# Recognition of a strand surface on a DUF1579 protein by a helical minibinder

A tyrosine stands among the valines and threonines of a largely β-strand surface, offering a partner both an aromatic ring and a hydroxyl. It belongs to the target, a DUF1579 domain-containing protein from a Planctomycetaceae bacterium.

Target sequence: MSRLTVVAIVFAFASFSHSARAAERTASADAFKEFGALVAGRWVVDVTLISDWPGEAKKQGEKVTGYSNFTWIVDGQGLQWDDVGGTSTSRTLFTYDAGKKQIKAFSVGTGLVWQLIIWKSNDLEWGWQFTDASTTDGQKLTGEGCWVFQKDGKTLEIVASVKRDGKDLAKLRDVFTRVAQ

Starting 72-residue minibinder: MRYITIAEIDDALDHQAQQILPDVDPDTSDEDIIEAMVNFLDNLLRNFPAPDPDAVRKRADKRAQEVIDARR

Here is the predicted structure of the unmutated complex.
Amino acid sequence: MSRLTVVAIVFAFASFSHSARAAERTASADAFKEFGALVAGRWVVDVTLISDWPGEAKKQGEKVTGYSNFTWIVDGQGLQWDDVGGTSTSRTLFTYDAGKKQIKAFSVGTGLVWQLIIWKSNDLEWGWQFTDASTTDGQKLTGEGCWVFQKDGKTLEIVASVKRDGKDLAKLRDVFTRVAQ
Amino acid sequence: MRYITIAEIDDALDHQAQQILPDVDPDTSDEDIIEAMVNFLDNLLRNFPAPDPDAVRKRADKRAQEVIDARR
Repeated sequence: MSRLTVVAIVFAFASFSHSARAAERTASADAFKEFGALVAGRWVVDVTLISDWPGEAKKQGEKVTGYSNFTWIVDGQGLQWDDVGGTSTSRTLFTYDAGKKQIKAFSVGTGLVWQLIIWKSNDLEWGWQFTDASTTDGQKLTGEGCWVFQKDGKTLEIVASVKRDGKDLAKLRDVFTRVAQ
Repeated sequence: MRYITIAEIDDALDHQAQQILPDVDPDTSDEDIIEAMVNFLDNLLRNFPAPDPDAVRKRADKRAQEVIDARR
């Protein structure tokens, strides 16, 4: 019954196994602190659905309203992301793995479990890729994209290109807008 | 604390209303509009409780009525 579909950005990241980009995908502890500072707080979200959810009238690739909160935990060693989107919900934990020099995240959500890494590409753009991702009914996901911050600190876009069992899905683009203080 | 504020509720409800308004036509029932606003709010409040959920529900009902009225 539960069905996951994901927008495919068709190209570049089909080659995650290529080590040519490995050095660009590491992060420092300072980069993790910077990432958390950029996202911390509360957001209303224009969510592109990753899947058809039971009880949700909108389909994969269509838009629903979401709400997100990012909170520092464990004295700044972790960042917790709580979110809803339409009828779905998820909880995500970010941390810095100093042994691997990676910002890592683990998430459980409606019909979906995933892990990813995040790295800084430039001042306003952070790359991400799934390191392991599956639907709760066993379908394999691969995916990647970017988190793009606007200079005013009030808008964040998350863009995703994802494949489900090797097939490209409709593009995901979530737009976060900071709520008033 | 993860309580959601009234201002944040209003922002989210306004966004929800803007999401559903283009899909509302003369045949869309009042009940469907109300349900769309209330189902979103219910999921939101299950995850981010408000200190006064009855007041929040009244705001959602009011916003749903505004969408109904805009349909003509």

All structures and binding outcomes here come from computation, and none has been measured.

The tyrosine is the target's Y67, approached by binder residues I4, E8, L44 and F48. The binder's first helix runs past target V44, D46 and T65, and its second past V84 to R91. Each candidate is made from, and compared with, the baseline: the best design so far.

## 1. A12V

Swap in A12V, on the first helix, and the binder is predicted to end up stronger. Alanine only grazes target V44 and T65; valine also reaches lightly toward Y67. Its branched side chain may fill this partly nonpolar space better, although a hydrogen bond and a salt bridge disappear elsewhere. This candidate becomes the baseline.

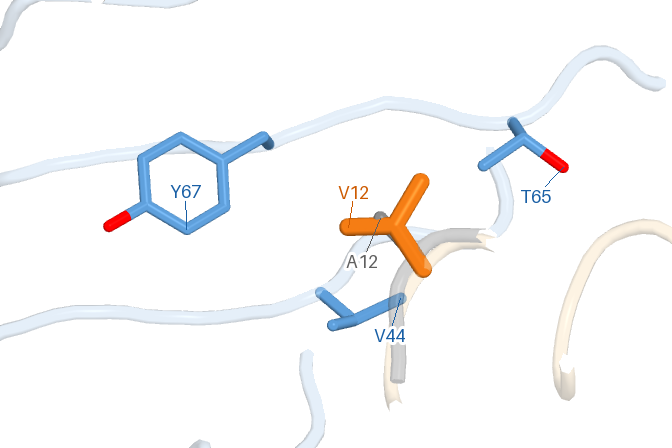
A12V beside target V44, T65 and Y67, with the old side chain gray, the new one orange and target residues blue. Each close-up shows one of several predicted models, with close polar atoms joined by dashes; the discussion ignores those that don't recur across predictions.

## 2. Y3P and Q19T

The Y3P/Q19T mutant should bind more avidly than the baseline. In the opening loop, proline brushes target R42 where tyrosine made no lasting contact, and binder R2 gains a backbone hydrogen bond to R42. On the first helix, threonine gives up glutamine's hydrogen bond to target D46 and its packing on K63 and V64, while binder H15 now bonds to D46. Either mutation could be responsible, and both are carried forward.

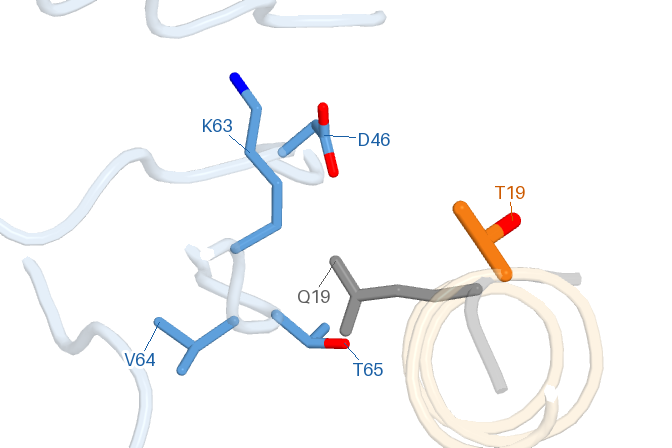
Q19T with target D46, K63, V64 and T65.

## 3. H15N and D23N

If H15N and D23N were made in the first helix, binding would probably be compromised. Asparagine 15 keeps histidine's hydrogen bonds to target D46 and T65 but no longer packs against D46. Position 23 has no steady contact in either form, so suspicion falls on the lost ring. The baseline stands.

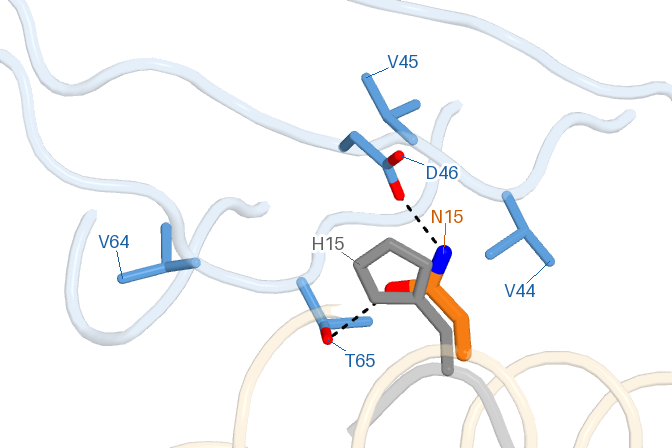
H15N with target V44, D46 and T65.

## 4. I4V, L44F, N47E and F48T

With I4V, L44F, N47E and F48T, the binder ends up far weaker in the prediction. Positions 4 and 44 still touch target Y67, and glutamate 47, on the second helix, forms a salt bridge with target R91. In the following loop, however, F48 spanned target Y67, N69, D82, D83 and V84, whereas threonine reaches only Y67. That shrunken footprint is a plausible cause, though it is not isolated. None of the four is kept.

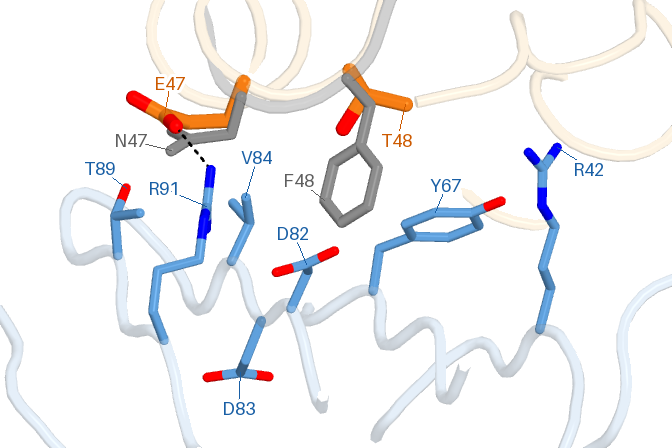
F48T and N47E with target Y67, D82, V84 and R91.

## 5. D23N and D42E

The D23N/D42E mutant should bind about as well as the baseline. Neither helical position holds a steady target contact before or after, and small contact shifts elsewhere have little net effect. The baseline is retained.

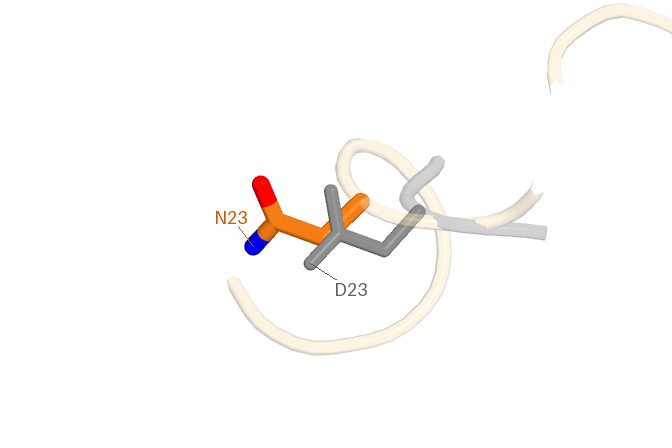
D23N, with no target residue close enough to be drawn.

## 6. N47K

If N47K were made, binding would probably be much the same. Asparagine rests on target V84 and hydrogen-bonds to T89 and R91. Lysine keeps V84 and T89, trading the R91 bond for a salt bridge to D82 and bonds to the backbone of D83 and S90. The cost of desolvating and ordering a flexible lysine may offset these gains. It is not adopted.

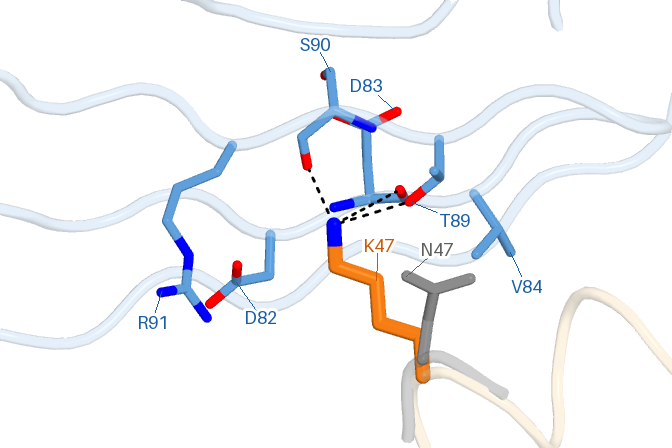
N47K with target D82, D83, V84, T89 and S90.

## 7. V12Q, N43E, L44F and N47H

Introduce V12Q, N43E, L44F and N47H, and predicted binding falls sharply. No reliable bound arrangement emerges, so the new contacts are unknown. In the baseline, binder V12 and L44 lean on target Y67, N47 bonds to T89 and R91, and N43 bonds to the backbone of G86 and S88. Glutamate lacks asparagine's hydrogen-bond donor, one of several possible causes. The candidate is dropped.

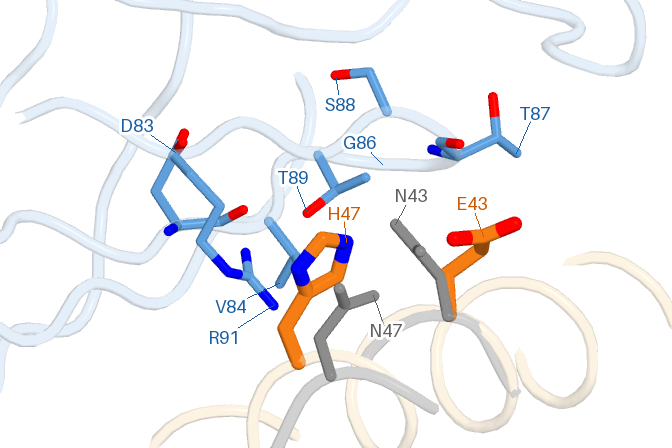
N43E and N47H, laid onto the baseline's pose, near target G86, S88, T89 and R91.

## 8. D11N, F40L, L44P and F48L

The D11N/F40L/L44P/F48L mutant should bind far less avidly than the baseline. Its placement on the target is also uncertain. It alters binder D11, which bonded to the backbone of target A180, and removes two rings, including that of F40 over target T65 and G86. Proline may also distort the second helix where L44 met Y67. These effects cannot be separated, and the baseline stays.

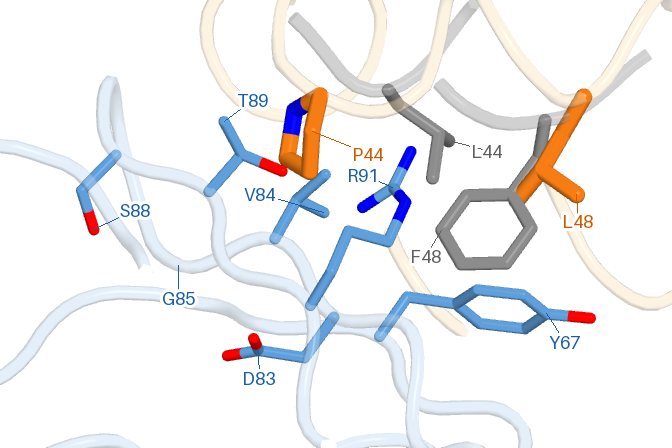
F48L and L44P, laid onto the baseline's pose, near target Y67, D83 and V84.

## 9. H15Q and I20V

If H15Q and I20V were made, binding would probably suffer. Glutamine stays against target V44 and T65 but loses D46. Further along the first helix, the shorter valine loses isoleucine's packing on target K63, V64 and T65. Either loss could matter, and neither mutation is kept.

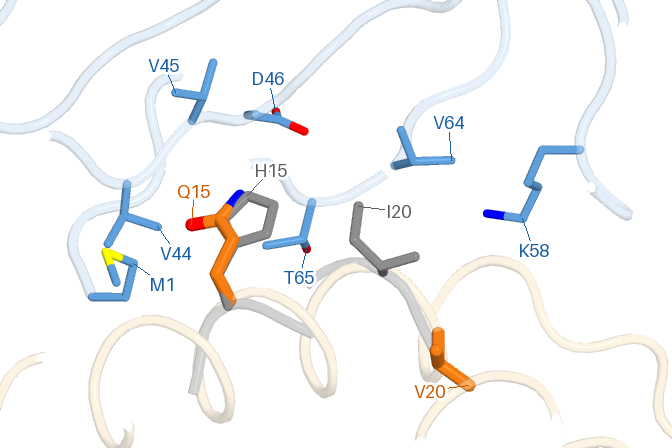
H15Q and I20V with target V44, D46, V64 and T65.

## 10. H15N

Swap in H15N alone and the modelled binder ends up weaker. As in candidate 3, the hydrogen bonds to target D46 and T65 survive while packing on D46 goes, as does binder F48's contact with target D83. Histidine's ring appears to supply a fit that hydrogen bonding alone cannot, and it stays.

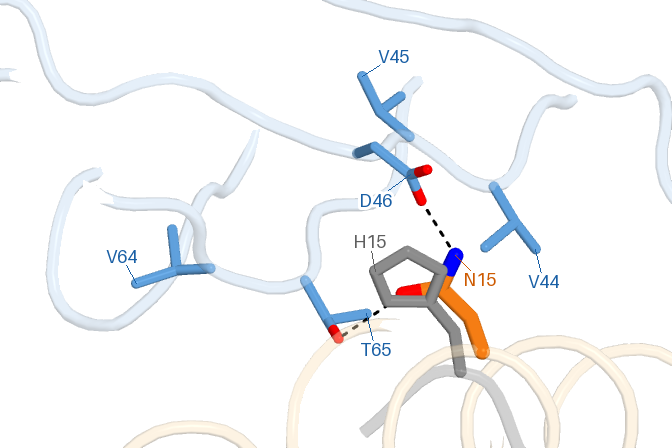
H15N with target V44, V45, D46 and T65.

## 11. D11E, V12A, I20V and R71L

The D11E/V12A/I20V/R71L mutant should bind less avidly than the baseline. Glutamate 11 exchanges the bond to target A180 for packing on V179. Alanine 12 withdraws from Y67, and valine 20 leaves K63 while gaining a backbone bond to K58. Position 71, on the third helix, stays clear of the target. Undoing the gain of candidate 1 probably contributes, and the set is discarded.

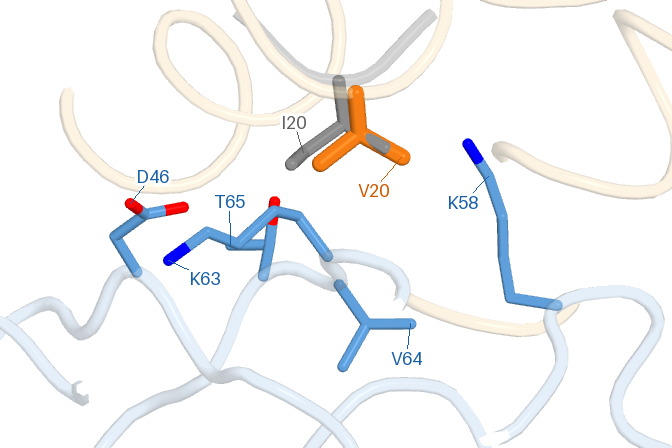
I20V with target K58, K63, V64 and T65.

## 12. D11I, Q16E, Q18R and N47Q

If D11I, Q16E, Q18R and N47Q were made, binding would probably improve. Isoleucine 11 replaces the bond to target A180 with packing on V44 and V179, a natural match for two valines. Glutamate 16 preserves glutamine's hydrogen bonds and packing at target T65, and position 18 remains out of contact. Glutamine 47 keeps V84 but loses the bonds to T89 and R91. The new hydrophobic contact is an attractive but unproven explanation; all four enter the baseline.

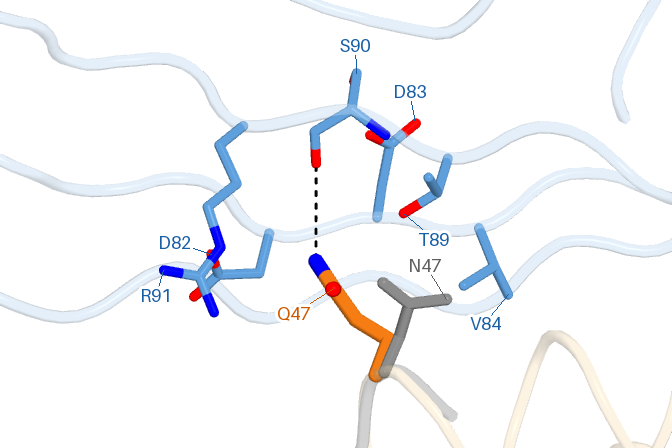
N47Q with target V84, T89 and R91.

## 13. P3Y and L44Y

Swap in P3Y and L44Y and the binder is expected to be far weaker. No trustworthy complex is predicted. The first mutation restores the original loop residue near target R42; the second puts a bulky, hydroxyl-bearing ring where leucine met Y67. Crowding is possible, but there are no contacts to confirm it. Neither is kept.

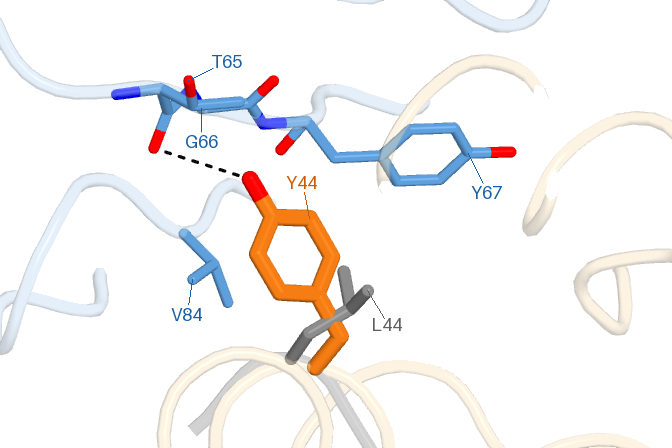
L44Y with target T65, G66, Y67 and V84.

## 14. H15D

The H15D mutant should bind far less avidly than the baseline. Aspartate retains target V44 and T65, but puts a negative charge beside D46, where histidine packed and hydrogen-bonded. Repulsion likely explains why this costs more than asparagine did. Histidine is retained.

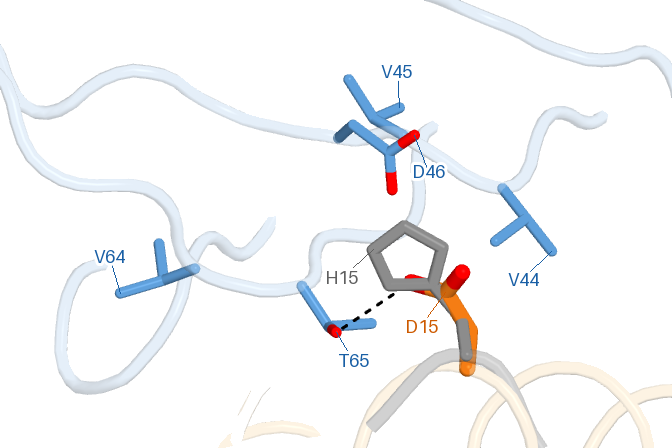
H15D with target V44, D46 and T65.

## 15. H15Q

If H15Q alone were made, binding would probably be weakened. Glutamine bonds to the backbone of target V45 instead of to D46 and T65, and binder I20 loses its packing on target K63 to T65. Like the other replacements, it fails to pack against D46, which may be their shared shortcoming. The baseline is unchanged.

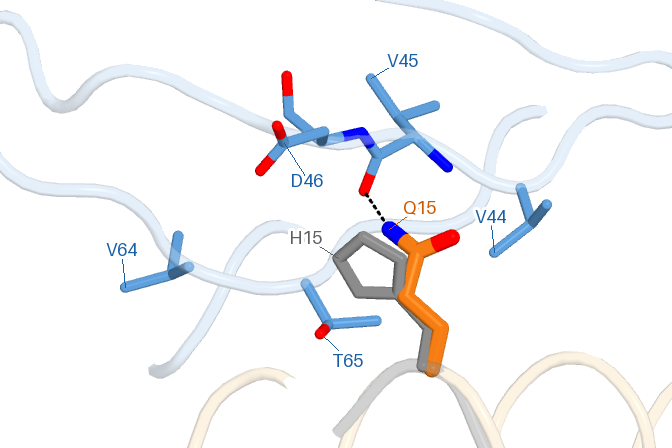
H15Q with target V44, V45, D46 and T65.

## 16. F40I

Swap in F40I, on the second helix, and the binder ends up weaker by prediction. Phenylalanine covers target T65 and G86, while isoleucine reaches only T65; binder H15 also loses its bond to target D46. A flat ring probably suits the exposed backbone at a glycine better than a branched chain does. F40 stays.

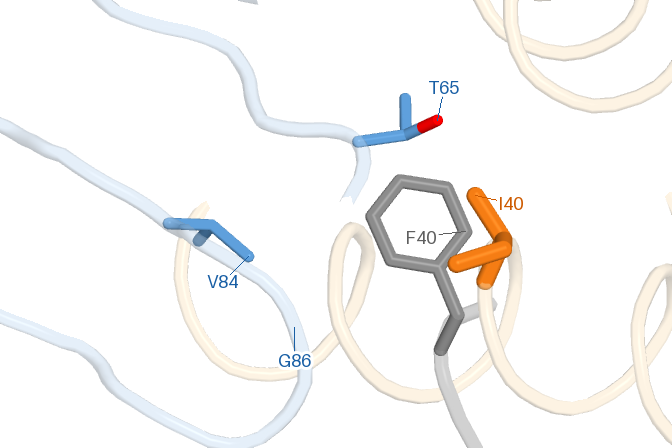
F40I with target T65, V84 and G86.

## The resulting design

Candidate 12 is the best overall, carrying Y3P, D11I, A12V, Q16E, Q18R, Q19T and N47Q. It is predicted to bind far better than the starting design, through a confidently modelled interface.

Final sequence: MRPITIAEIDIVLDHEARTILPDVDPDTSDEDIIEAMVNFLDNLLRQFPAPDPDAVRKRADKRAQEVIDARR

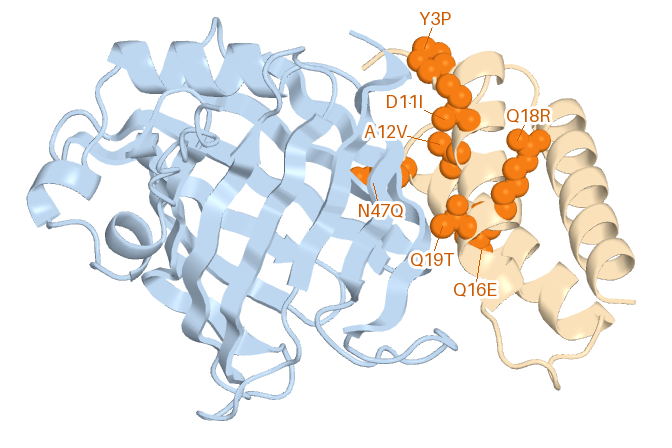
The final complex, with the target pale blue, the binder pale orange and side chains that differ from the start as orange spheres.

## What the target asks of a binder

The predictions favor hydrophobic cover for target Y67, supplied by binder I4, V12, L44 and F48, with E8 hydrogen-bonding to the tyrosine and I11 lying against target V44 and V179. They favor histidine at binder position 15, packing and bonding at target D46 and T65, and an aromatic ring at 40 over T65 and G86. Binder E16 and N43 add hydrogen bonds to target T65 and to the G86 and S88 backbone, while I20 covers K63 to T65. Binder position 47 accepts lysine as well as asparagine, and is glutamine in the final design.

The predictions argue against replacing H15, above all with an acid, and against isoleucine at 40. Shrinking binder I20 or F48, or putting a ring or proline at 44, also looks risky, although these changes were only tested in combination.